# Substitutions in a nanobody designed against a BrnT family toxin

The target is a BrnT family toxin from Pseudomonadota: MGEKIAGFDWDEGNWPKCGKHGVSLDEIEQVLRHMTFRIPDPNPGETRYRTAGRAPDGRIVFIVYTHRERDGYIYLRLISARHMHDKEVRAYEQIEKAMAKPADG

The starting nanobody, numbered sequentially along its chain, is: QVQLQESGGGLVQAGGSLRLSCAASGSDILALIMGWYRQAPGKQRELVAHSNLQGNTKYADSVKGRFTISRDNAKNTVYLQMNSLKPEDTAVYYCNALIVDADLFPSNYWGQGTQVTVSS

All structures here are computer models, and the effects on binding are predicted from them rather than measured.

Round 1. With L104F in the binder's CDR3, predicted affinity rises. Leucine lies against target F37, A91 and I95; phenylalanine gives up A91 but adds F62 and M84, suggesting that the larger ring reaches more of this hydrophobic patch. Binder L32 also picks up target T36. This variant becomes the parent sequence.

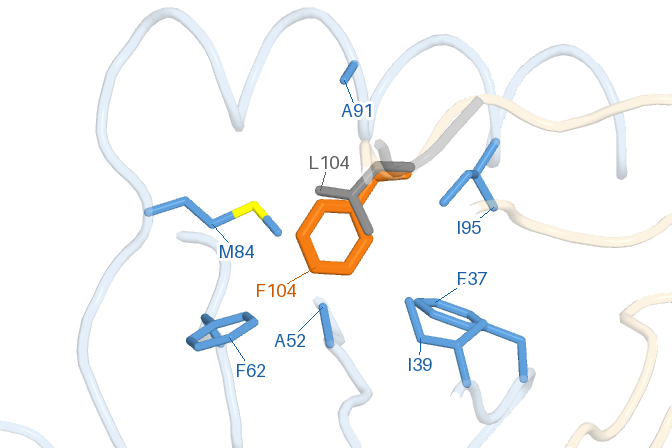
L104F is shown with the old side chain in gray, the new one in orange and target residues, including F37, F62, M84 and I95, in blue. Here and below, any dashes link polar atoms that lie close in one sampled model; the text counts only contacts that most of the models share.

Round 2. N56Y in CDR2 and V100L in CDR3 together leave predicted affinity about the same. Tyrosine meets target A100, K101 and P102, where asparagine has no stable partner, and leucine keeps valine's contacts with target F37 and I95. However, the pose shifts and binder L30 loses its backbone hydrogen bond to target R38, so gains and losses may cancel. Neither substitution is kept.

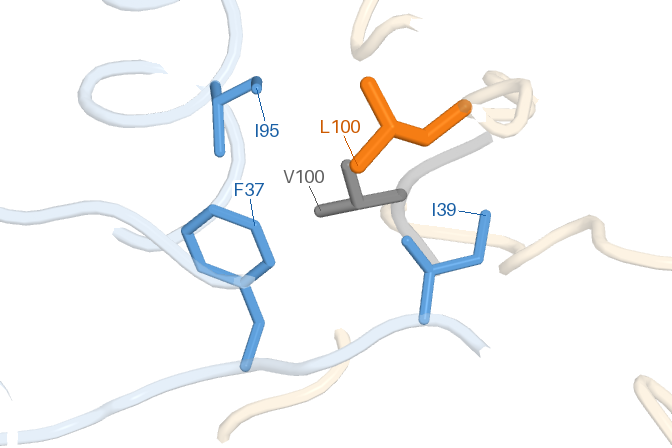
V100L is shown beside target F37, I39 and I95.

Round 3. When D28F in CDR1 is paired with V100L, the modelled interface improves. The pose shifts, and binder position 28 moves from target Y49 to the loop of P40, D41 and P42, whose prolines plausibly suit an aromatic ring. Binder L100 adds target I39, while binder L30 trades target R38 for F37 and I39. Neither substitution is tested alone, and both enter the parent sequence.

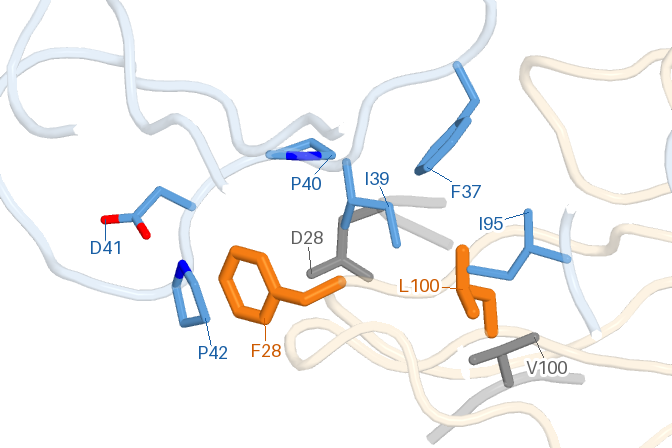
D28F and V100L are shown with target F37, I39, P40, D41, P42 and I95, with the old binder superimposed on the new pose.

Round 4. Q54L in CDR2 makes little difference to predicted binding. Glutamine and leucine both rest against target M99, so the added hydrophobicity finds no new partner. The parent sequence is unchanged.

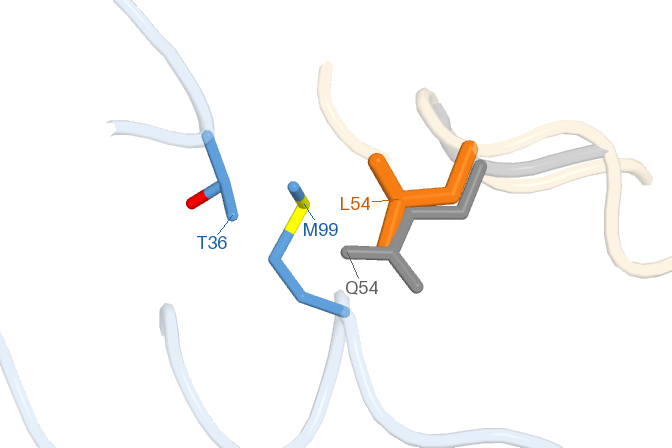
Q54L is shown near target T36 and M99.

Round 5. Predicted affinity falls with I33T in CDR1. Threonine still touches target A98, but it is smaller and more polar than isoleucine and probably covers the alanine methyl group less well. Elsewhere, binder F105 loses target K87, although binder F104 gains target M84 and I95. The substitution is dropped.

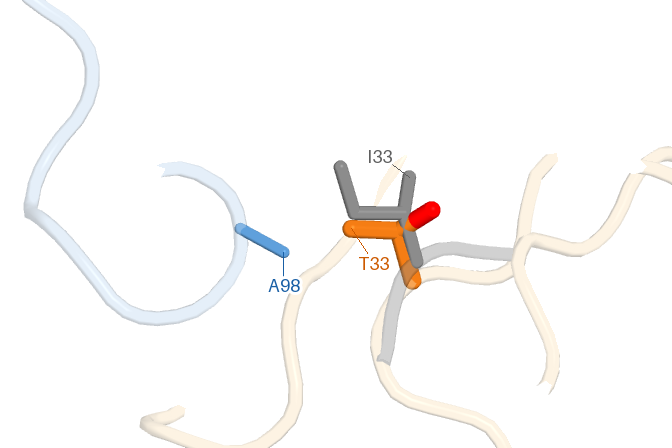
I33T is shown next to target A98.

Round 6. The CDR1 pair F28W and I33V is expected to hurt binding. Tryptophan meets the same target P40, D41 and P42 as phenylalanine, and valine retains target A98, so the contacts do not explain the result. Either size change could worsen the fit, and neither is kept.

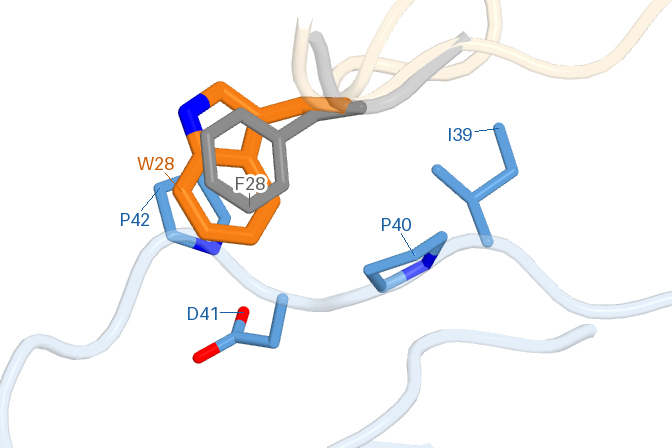
F28W is shown with target I39, P40, D41 and P42.

Round 7. With L30I in CDR1, predicted binding is weaker. Leucine spans target F37 and I39, whereas isoleucine reaches only I39. The two are similarly hydrophobic, which points to shape: branching nearer the backbone may keep the side chain off the aromatic ring. The parent sequence retains L30.

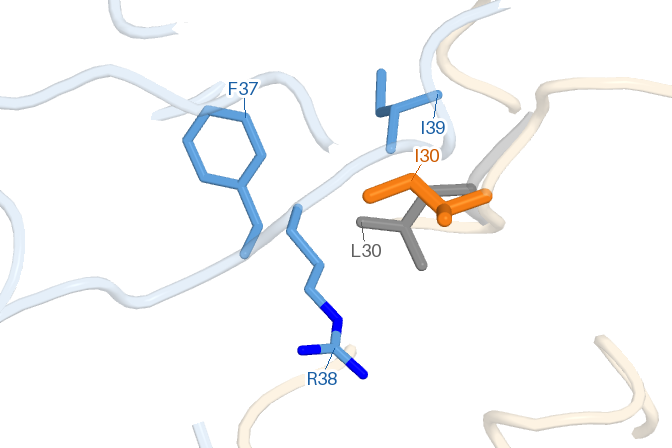
L30I is shown beside target F37, R38 and I39.

Round 8. L53K and K58R in CDR2 come with F104T in CDR3, and predicted affinity decreases sharply. The variant cannot be placed reliably on the target. In the parent sequence, L53 contacts target M99, K58 only grazes the target's C-terminus, and F104 sits among target F37, I39, R50, T51, A52 and F62. Replacing two hydrophobic side chains with polar ones is a likely cause, but the three effects cannot be separated. All are discarded.

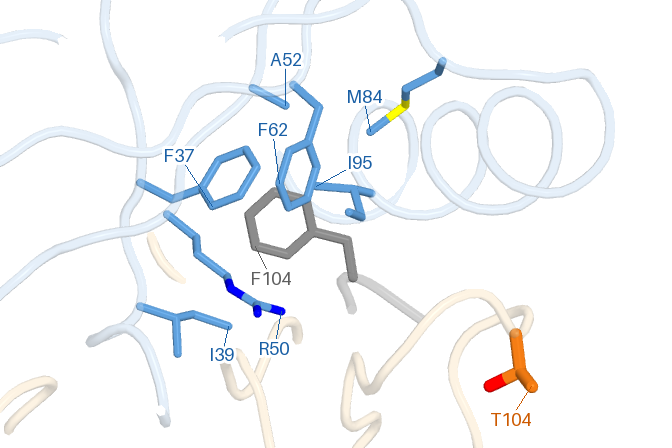
F104T is shown among target residues including F37, I39, R50 and F62, with the variant superimposed on the parent pose.

Round 9. Combining L53G in CDR2 with F105M in CDR3 makes predicted binding much weaker. Glycine has no side chain to maintain the contact with target M99. Binder F105 lies along target helix residues K87, E88 and A91, whereas methionine only brushes A91. Binder N52 also loses a hydrogen bond to the target M99 backbone. Either substitution could be responsible, and neither is retained.

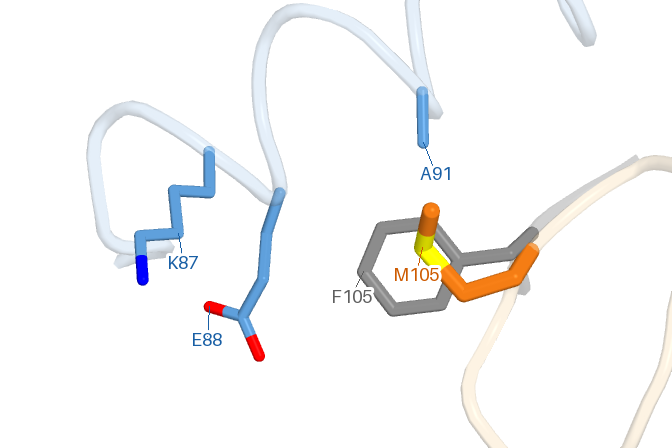
F105M is shown with target K87, E88 and A91.

Round 10. After N52L in CDR2, the modelled interface deteriorates markedly. Asparagine forms hydrogen bonds to the backbone of target A98, M99 and A100. Leucine is similar in size but cannot make these bonds and only skims the segment, suggesting that this exposed backbone needs a polar partner. Binder N52 stays.

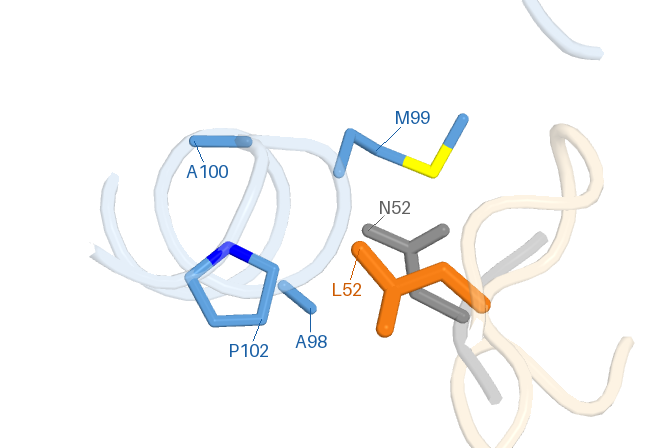
N52L is shown near target A98, M99, A100 and P102.

Round 11. Q54L and N56Y in CDR2 are combined with F104L in CDR3, and predicted affinity increases. Binder L54 keeps target M99, and binder Y56 adds target A100 to K101 and P102, plausibly offering that loop a broader surface. The restored binder L104 touches only target F37 and F62, so the advantage of phenylalanine in round 1 may not carry over to the shifted pose. No single substitution can be credited, and all three join the parent sequence.

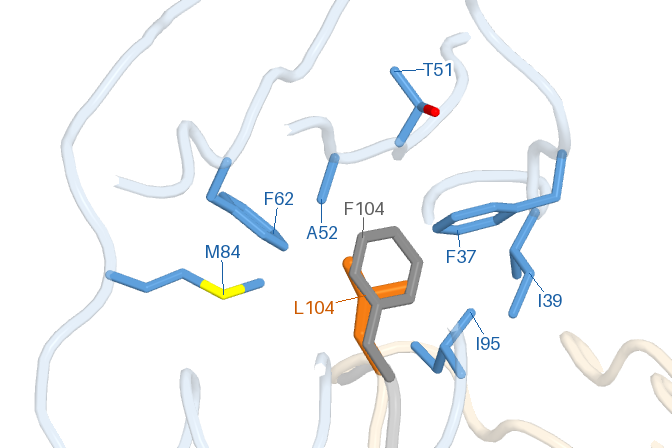
F104L is shown among target residues including F37, I39, A52 and F62.

Round 12. L32M in CDR1 together with P106H in CDR3 is expected to hurt binding severely. No dependable pose emerges. In the parent sequence both positions face a target helix, with L32 on target I95 and A98, and P106 on target A91 and Q94. Methionine is more flexible than leucine, and removing proline may loosen CDR3, so either could disturb the fit. Both are dropped.

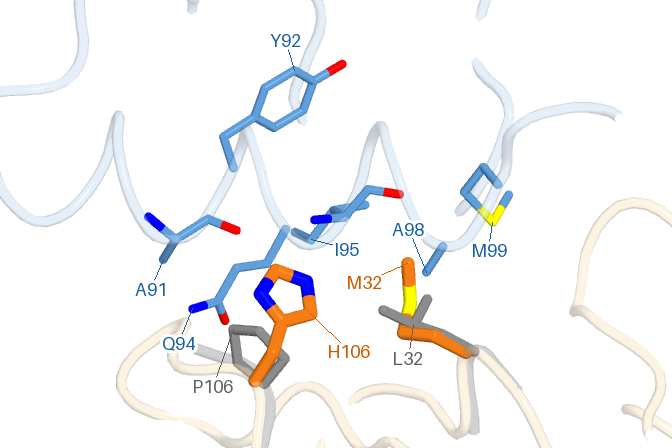
L32M and P106H are shown with target residues including A91, Q94, I95 and A98, with the variant overlaid on the parent pose.

Round 13. With L30F in CDR1 and D101R in CDR3, predicted affinity falls steeply. Local contacts persist: binder position 30 still meets target F37 and I39, and position 101 still grazes I39. The losses lie elsewhere, as binder D103 loses its salt bridge to target R50, and binder F28 and Y56 lose target D41 and A100, respectively. The bulkier ring or the reversed charge may displace the loops. The parent sequence stands.

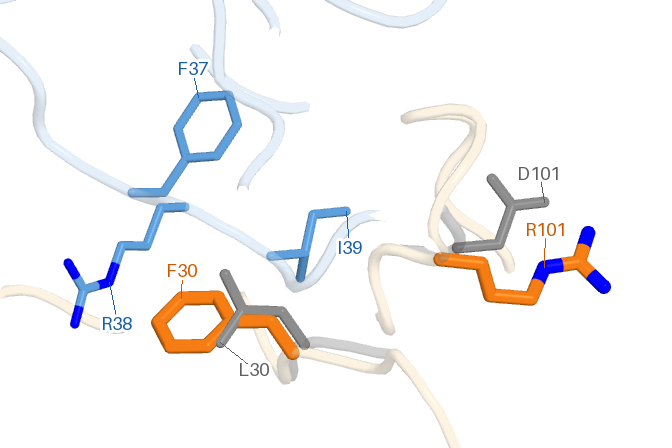
L30F and D101R are shown beside target F37, R38 and I39.

Round 14. L54T in CDR2 leaves predicted affinity essentially level. Threonine preserves the contact with target M99 and adds a hydrogen bond to its backbone. Together with round 4, this suggests that the position accepts both polar and nonpolar side chains. The parent sequence keeps L54.

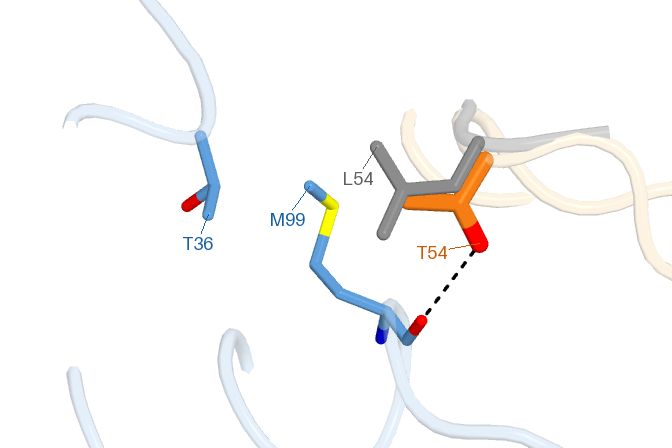
L54T is shown near target T36 and M99.

Round 15. L32N in CDR1 and L98P in CDR3 give far weaker predicted binding, and the variant's placement is uncertain. Asparagine puts a polar amide where leucine covers target I95 and A98. Binder L98 has only marginal contact with target A98, but proline could distort the base of CDR3. Either explanation is plausible, and neither substitution is carried forward.

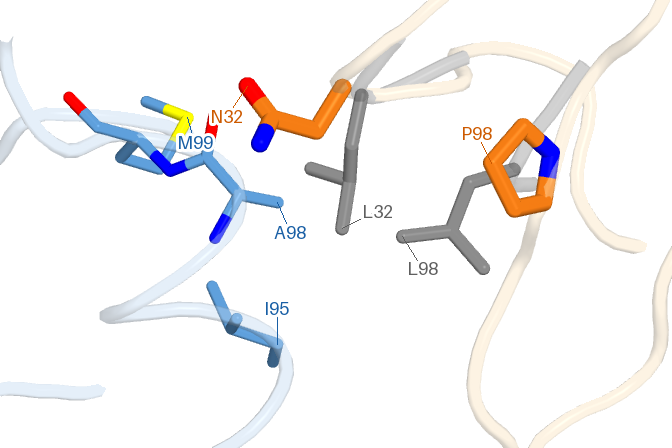
L32N and L98P are shown with target I95, A98 and M99, with the variant overlaid on the parent pose.

Round 16. With L100F in CDR3, the modelled interface deteriorates greatly. Leucine nestles among target F37, I39 and I95, whereas phenylalanine lies against A91, Q94 and I95. Binder L104 also loses target F37, and binder F105 loses target E88 and A91. The ring appears too large for a site that accommodates valine or leucine, and binder L100 remains.

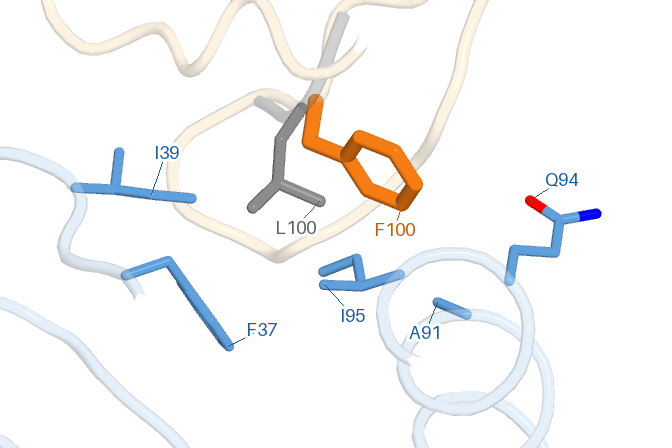
L100F is shown among target F37, I39, A91, Q94 and I95.

Round 17. Y56E in CDR2 is paired with F105H in CDR3, and predicted affinity decreases. Glutamate contacts target K101 and hydrogen-bonds to its backbone, but gives up tyrosine's contacts with A100 and P102. Histidine loses target K87 and E88 and scarcely reaches A91. Reduced packing at either site could account for the decline, and the pair is discarded.

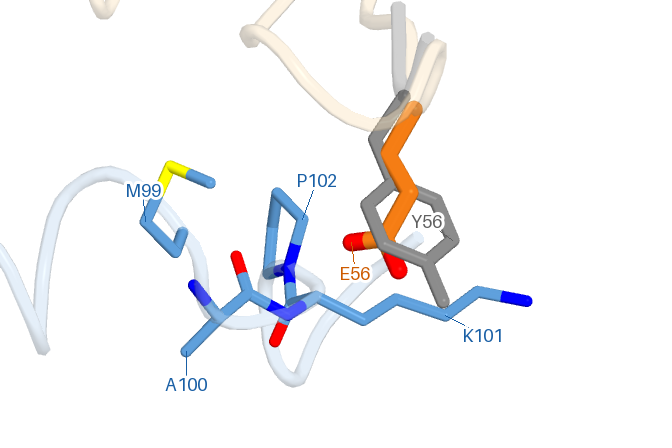
Y56E is shown beside target M99, A100, K101 and P102.

The best design is the parent sequence from round 11, which differs from the start by D28F, Q54L, N56Y and V100L. Its interface is modelled with confidence, and its predicted binding is much stronger than that of the starting nanobody.

Its sequence is: QVQLQESGGGLVQAGGSLRLSCAASGSFILALIMGWYRQAPGKQRELVAHSNLLGYTKYADSVKGRFTISRDNAKNTVYLQMNSLKPEDTAVYYCNALILDADLFPSNYWGQGTQVTVSS

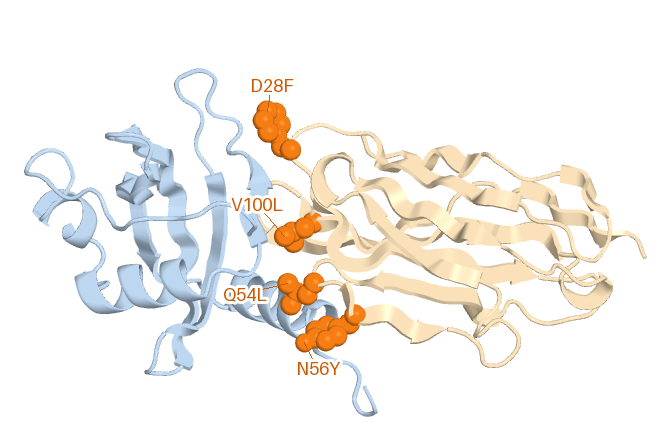
The final complex is shown with the target in pale blue, the binder in pale orange and the side chains that differ from the start as orange spheres.

Overall, the predictions favor closely fitted aliphatic side chains over target F37, I39, F62, I95, A98 and M99, supplied by binder L30, L32, I33, L53, L100 and L104. Around this patch, they favor designs with aromatic residues at binder positions 28, 56 and 105, facing the target's P40–P42 loop, A100–P102 loop and K87–A91 helical surface, respectively. The main polar links are the hydrogen bonds from binder N52 to the target backbone and the salt bridge from binder D103 to target R50. Binder position 54 tolerates glutamine, leucine or threonine, while position 104 takes leucine or phenylalanine depending on context.

The clearest changes to avoid in the binder, each tested alone, are isoleucine at 30, a smaller polar residue at 33, loss of hydrogen bonding at 52 and an aromatic ring at 100. Less directly, from combined substitutions, the predictions also favor keeping the leucines at 32 and 53, the phenylalanine at 105 and the proline at 106.